# Side chain by side chain: a minibinder for a carboxymuconolactone decarboxylase-like protein

The target is a carboxymuconolactone decarboxylase-like domain-containing protein from Pseudomonadota.

Target sequence: MSRVDIQSIEPNAYKAMFELEQFIGQSTLPKDIQELVRLRASLINQCHFCIGMHTSAAEKLGIEKEKLEALKAWPESVLFNDKEKAILAMTDHVTELSSRHVPDDIYEPLKQYLSNSEIAQLIMLIVTINAWNRIGVATAMA

Starting minibinder: GKEELIEELFKEFMKVFRDALEEAHKKIPKEKEGDAEGYAEGLGATLWGAFLKEAKTANEEEIKQLYKKYANIFLSKIEEFVKNN

Modelled complex:
């Protein structure tokens, strides 16, 4: 191991991450939606372990393999409904924030499907999975 | 070859990860299951990446030994997490 071991050197950093996970654990967003978000963010961030983990978790929730494979090109797929596409668009824009921003045509469609509370939960879910992806990639790859 | 061995070991590591989390969930409070999952995700990504880096210059027998080393580290740290939670 040639990169920092955050858990060993700064364990309180992980305690902070655990508070985010406890908030997400209280989320009313359906668990299958949550895993689609986690897997999509992990694909964008190229966290290989995270991709494996969330593919497995999604399969355990009963999401079909064909739908998980379609996630790589979700805008062209008929396997995602309009609610899922709005959520995945938000996932993409928040994950690639610096280049894509979050314009009104990405944010406003969420109001059709999600309460303000659920939109807040979605944003925090995306933030939390991105944090885990970035921790894993930053500490693992040389 | 080495690429096929590493892919097989990844599948094995994902099983180790899932089994360890299932055992951890039996021993920790329900409200801490998300904590365990998040911790295991970060730890697993770190250890698998470190394994891949060392495996680049290893032969197949050395790769198997490196895998055992990192898988044992993962299990030890999950056990420690459970003990402290």
């Amino acid at each position: 191991m040639s990169r920092v071991d955050i858990q060993s050197i700064e364990p309180n950093a992980y305690k902070a991450m655990f508070e985010l996970e406890q908030f997400i654990g209280q989320s009313t967003l359906p668990k299958d939606i949550q895993e689609l978000v986690r897997l999509r963010a992990s694909l964008i961030n190229q966290c290989h372990f995270c991709i494996g983990m969330h593919t497995s978790a999604a399969e355990k929730l009963g999401i079909e393999k064909e739908k998980l494979e379609a996630l790589k090109a979700w805008p062209e797929s008929v396997l995602f409904n309009d609610k899922e596409k709005a959520i995945l668009a938000m996932t993409d824009h928040v994950t690639e924030l610096s280049s894509r921003h979050v314009p009104d045509d990405i944010y406003e469609p969420l109001k059709q499907y999600l309460s303000n509370s659920e939109i807040a939960q979605l944003i925090m879910l995306i933030v939390t999975i991105n944090a885990w992806n970035r921790i894993g990639v930053a500490t693992a790859m040389a | 070859g080495k690429e096929e061995l590493i892919e097989e070991l990844f599948k094995e590591f994902m099983k180790v990860f899932r089994d360890a989390l299932e055992e951890a969930h039996k021993k920790i409070p329900k409200e801490k299951e998300g904590d365990a999952e998040g911790y295991a995700e970060g730890l697993g990504a770190t250890l698998w990446g470190a394994f891949l880096k060392e495996a680049k210059t290893a032969n197949e027998e050395e790769i198997k030994q490196l895998y055992k080393k990192y898988a044992n580290i993962f299990l030890s740290k999950i056990e420690e997490f459970v003990k402290n939670n």

All structures and binding effects here are computed rather than measured, so experiments might disagree.

## The faces of helices 1 and 2

Predicted affinity after Y39H and G42L, both in binder helix 2, stands below that of the starting design, which remains the reference. Y39 lies against target Q7, Y14 and F18 and hydrogen-bonds to Q7, while G42 grazes target Y14 and W132. The variant cannot be placed reliably, so the smaller ring at 39 and the added bulk at 42 are both suspects.

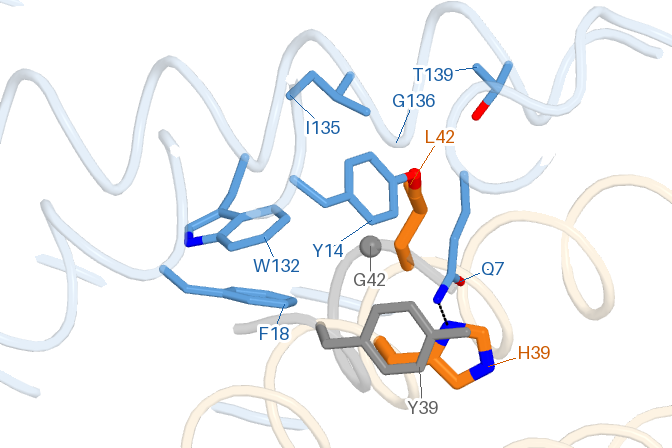
Y39H and G42L near target Q7, Y14, F18 and W132, with old side chains gray, new ones orange and target residues blue. Only one of the repeated predictions is pictured each time, with dashes for its possible hydrogen bonds; the description keeps to bonds found in a majority of the models.

Following M14F in helix 1, the binder is predicted to bind more weakly. The flexible methionine rests on target F49, G52 and M53. With no dependable structure for the variant, contacts cannot explain the drop.

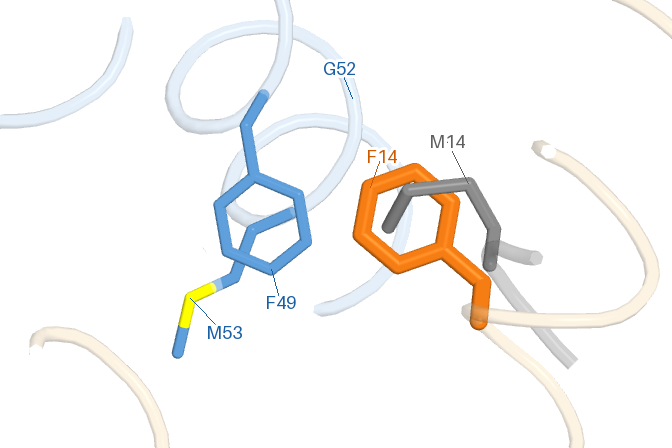
M14F beside target F49, G52 and M53.

For E41R in helix 2, predicted binding moves downward. E41 sits against target C50, M53 and H54 and hydrogen-bonds to H54. The variant's placement is uncertain, but a longer, positive side chain plausibly fails to reproduce that fit.

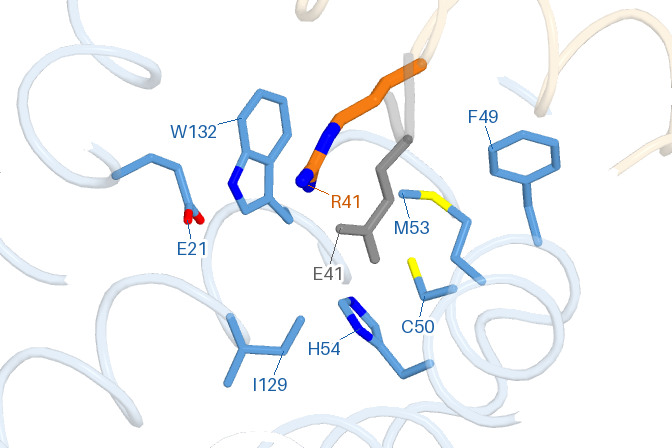
E41R among target C50, M53, H54 and W132.

Computed affinity after L43T and A45M, both in helix 2, stands above that of the reference. L43 has no lasting target contact, whereas threonine hydrogen-bonds to target Q7. M45 keeps alanine's partners, target F49 and G136, and offers them more nonpolar surface.

The binder also shifts: its D35 moves from target F18 to Q22, its Y39 stops leaning on target Q7 and Y14, and its E41 approaches the like-charged target E21. Neither edit can be credited alone, and both enter the new reference.

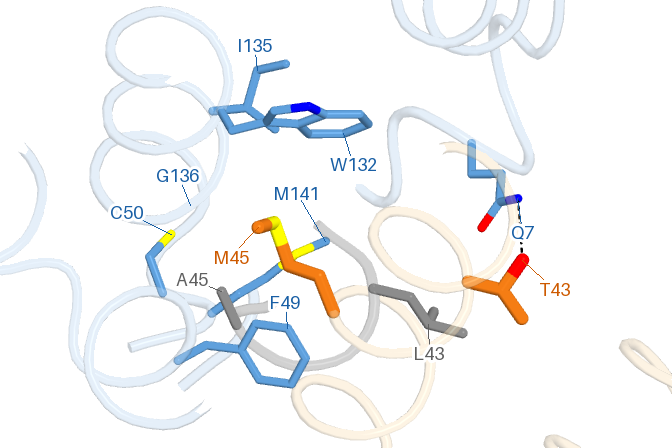
L43T and A45M with target Q7, F49 and G136.

With G34K and M45Y in helix 2, the binder is expected to bind far more weakly. G34 skims target E21 and G25, and M45 meets target F49 and G136. Either larger residue could crowd the interface, though no trustworthy arrangement emerges to show it.

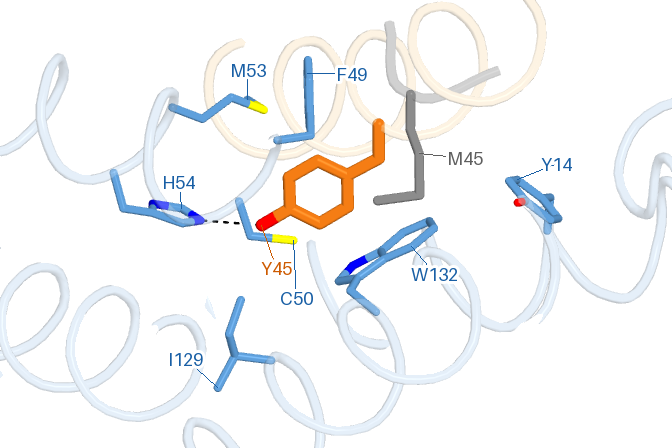
M45Y near target F49, M53 and W132.

## The aromatic residues of helix 1

F17Y leaves predicted binding about where it was, and the reference stays. Either ring contacts target M53, so the hydroxyl seems to add little. A hydrogen bond appears between binder E7 and target H48 without evident benefit.

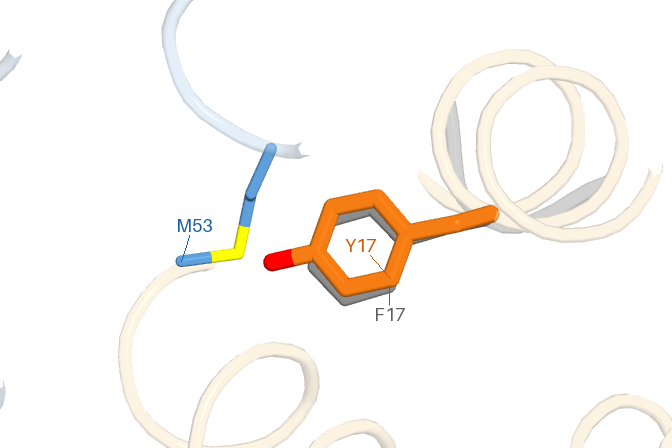
F17Y beside target M53.

Modelled affinity after F10L falls below that of the reference. F10 spreads across target H48, F49 and G52, while leucine only brushes F49. This patch probably needs the reach and broad face of the ring.

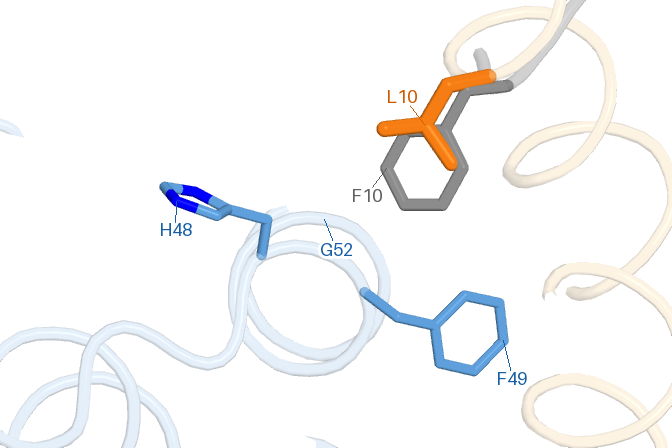
F10L with target H48, F49 and G52.

## Helix 2 and the loop before it

Following D35L, early in helix 2, the binder is predicted to bind far more strongly. Aspartate touches target Q22, and leucine keeps that contact while also reaching target F18. A nonpolar side chain likely suits this aromatic neighbor better than a carboxylate, which is costly to pull out of water.

Elsewhere, hydrogen bonds form from binder E7 to target H48 and from binder E41 to target W132. Binder R18 trades its hydrogen bond to target S56 for contact with A57. D35L is carried forward.

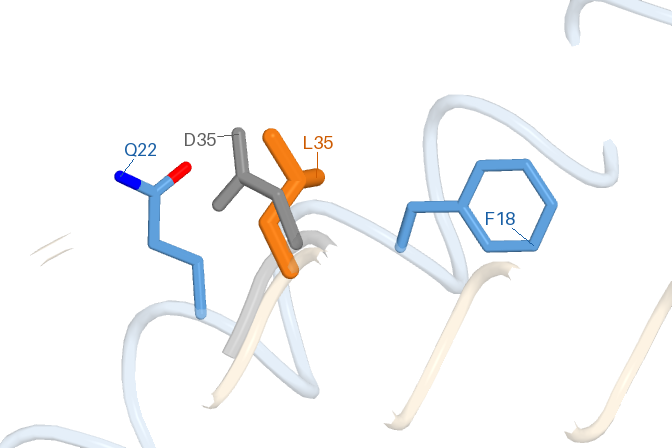
D35L beside target F18 and Q22.

For the loop edit E31V, computed binding shows no real change, and E31 stays. Its hydrogen bond to target Q26 comes from the backbone, so valine keeps it and adds another to target Q22. The side chain appears to matter little.

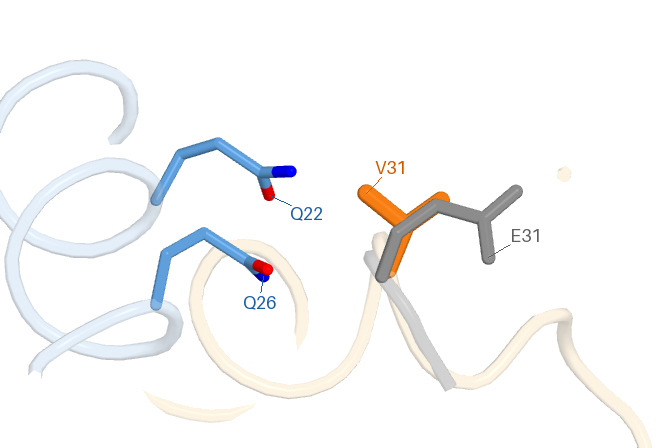
E31V near target Q22 and Q26.

Predicted affinity after G42N in helix 2 stands far below that of the reference. Glycine lightly touches target Q7, Y14, F18 and W132. Asparagine presses against Y14 and W132, but binder E7 and E41 lose their hydrogen bonds to target H48 and W132, and L35 leaves target Q22. Having no side chain here may be what lets the helix sit close.

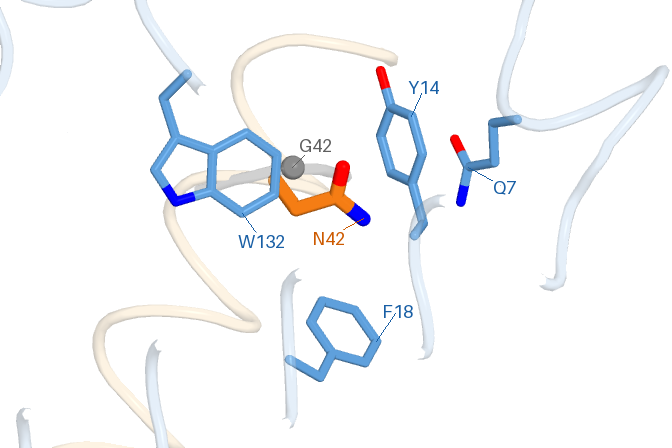
G42N among target Q7, Y14, F18 and W132.

Following G34I and Y39R in the same helix, modelled binding is much weaker. I34 makes fuller contact with target E21 and Q22, but R39 gives up tyrosine's hold on target F18 and scarcely reaches Q7. Binder R18 and L35 also lose contacts. Crowding at 34, the missing ring at 39, or both could be responsible.

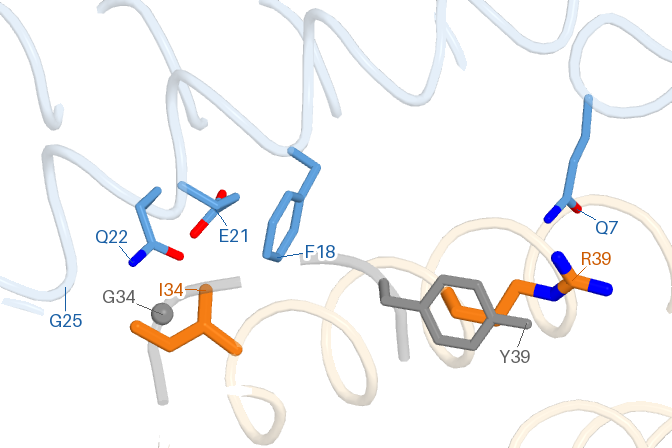
G34I and Y39R with target Q7, F18, E21 and Q22.

L35V and G38R, also in helix 2, send predicted binding sharply downward. The shorter valine loses target F18 and Q22. Where glycine grazes target F18, E21 and W132, arginine forms a salt bridge with E21 but approaches the target's own positive R38. The new bridge apparently cannot offset the combined costs, which include the hydrogen bonds to target H48 and W132.

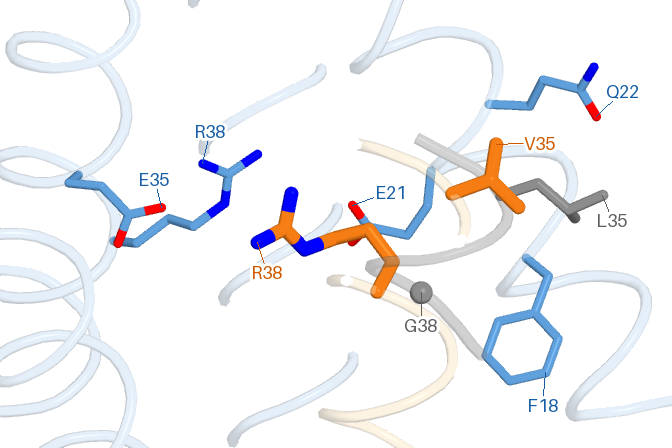
L35V and G38R near target F18, E21, Q22 and R38.

Expected affinity after E31I in the loop and M45I in helix 2 is below that of the reference. I31 rests against target Q26 in place of the backbone hydrogen bond. I45 keeps target F49 but exchanges G136 for W132. Branched isoleucine may fit less well than flexible methionine, although the paired edits leave the cause open.

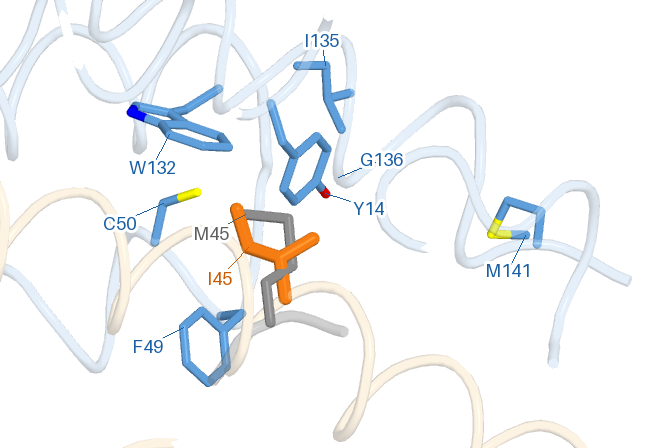
M45I with target F49, W132 and G136.

With E31N, the binder is predicted to bind about as strongly as before, so the reference is unchanged. Like valine, asparagine makes backbone hydrogen bonds to target Q22 and Q26, again suggesting that this loop position works through its main chain.

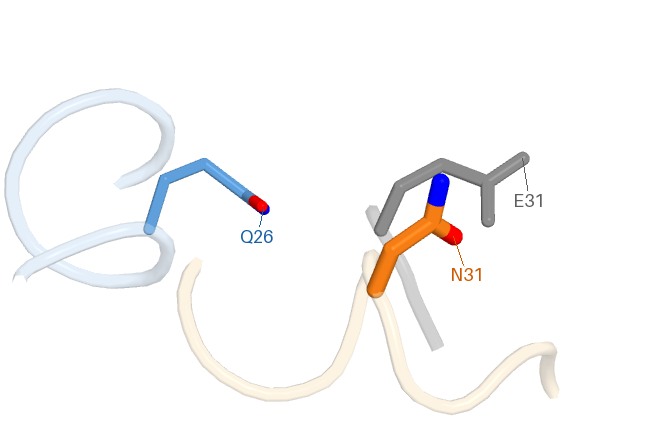
E31N beside target Q26.

## Across the two helices

M14F in helix 1, now on a reference carrying L43T, A45M and D35L, moves predicted binding in neither direction and is not kept. The ring retains target F49, G52 and M53 and adds S56, while binder E7 loses its bond to target H48. The same edit hurts the starting design, so its effect seems to depend on the surrounding interface.

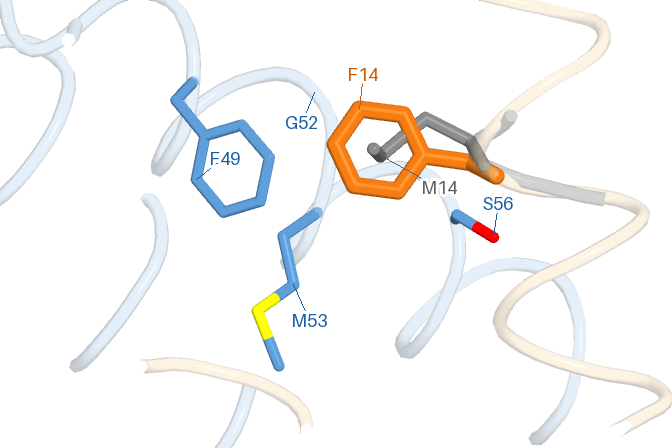
M14F with target F49, G52, M53 and S56.

Computed affinity after L35I and T46I in helix 2 stands far below that of the reference. I35 still meets target F18 and Q22. I46 touches target Q7, Y14 and M141 but lacks the hydroxyl for threonine's hydrogen bond to Q7. Bonds from binder T43, E7 and E41 to target Q7, H48 and W132 also vanish. These polar losses may explain the fall, but neither edit is tested alone.

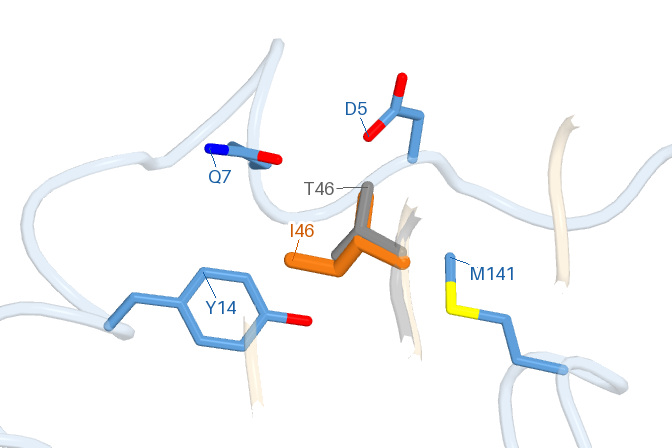
T46I near target D5, Q7, Y14 and M141.

Following T43H in helix 2, modelled binding is about as strong as before, and T43 stays. Histidine leans on target Q7 instead of hydrogen-bonding to it, while binder T46 gains a bond to target Y14, which may compensate.

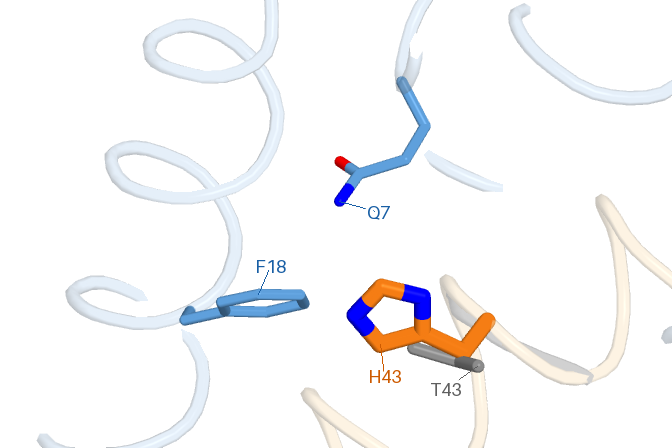
T43H beside target Q7 and F18.

For R18M in helix 1, predicted binding moves upward. Arginine lies against target A57 and K60, and methionine keeps both while adding S56. Binder D19 also gains a salt bridge with K60. Removing a positive charge next to that lysine probably eases repulsion while preserving a long side chain for packing. R18M joins the reference.

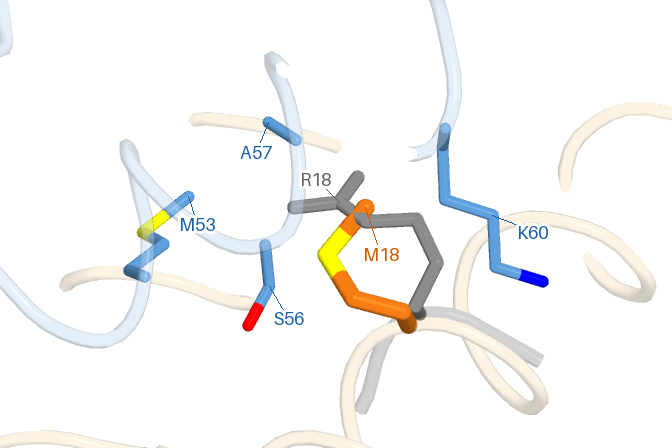
R18M with target M53, S56, A57 and K60.

## What this target wants from a binder

The best design of the series carries R18M, D35L, L43T and A45M. Its interface is modelled with confidence, and its predicted binding is far stronger than the starting design's.

Final sequence: GKEELIEELFKEFMKVFMDALEEAHKKIPKEKEGLAEGYAEGTGMTLWGAFLKEAKTANEEEIKQLYKKYANIFLSKIEEFVKNN

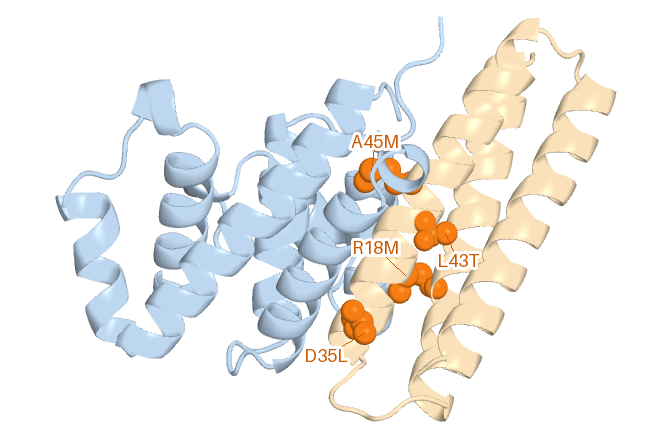
The final complex, with the target pale blue, the binder pale orange and side chains that differ from the start as orange spheres.

On helix 1, the predictions favor a nonpolar face, with F10, F13, M14 and F17 covering the area around target F49 and M53. Position 10 prefers its ring to leucine, while 17 accepts tyrosine too. Near target K60, they favor uncharged methionine at 18, with acidic D19 and E22 forming salt bridges.

On helix 2, they favor L35 and Y39 against target F18, glutamate at 41 to hydrogen-bond with target H54 and W132, and polar residues at 43 and 46 facing target Q7. Methionine at 45 fits against target F49, G136 and M141. The evidence for 39, 45 and 46 comes only from paired edits.

The predictions disfavor aspartate at 35, arginine at 18 or 41, and filling the space at the helix 2 glycines. Every variant that enlarges G34, G38 or G42 fares worse, though only G42N isolates the effect. Even a new contact or salt bridge can come with weaker predicted binding when other interactions are lost.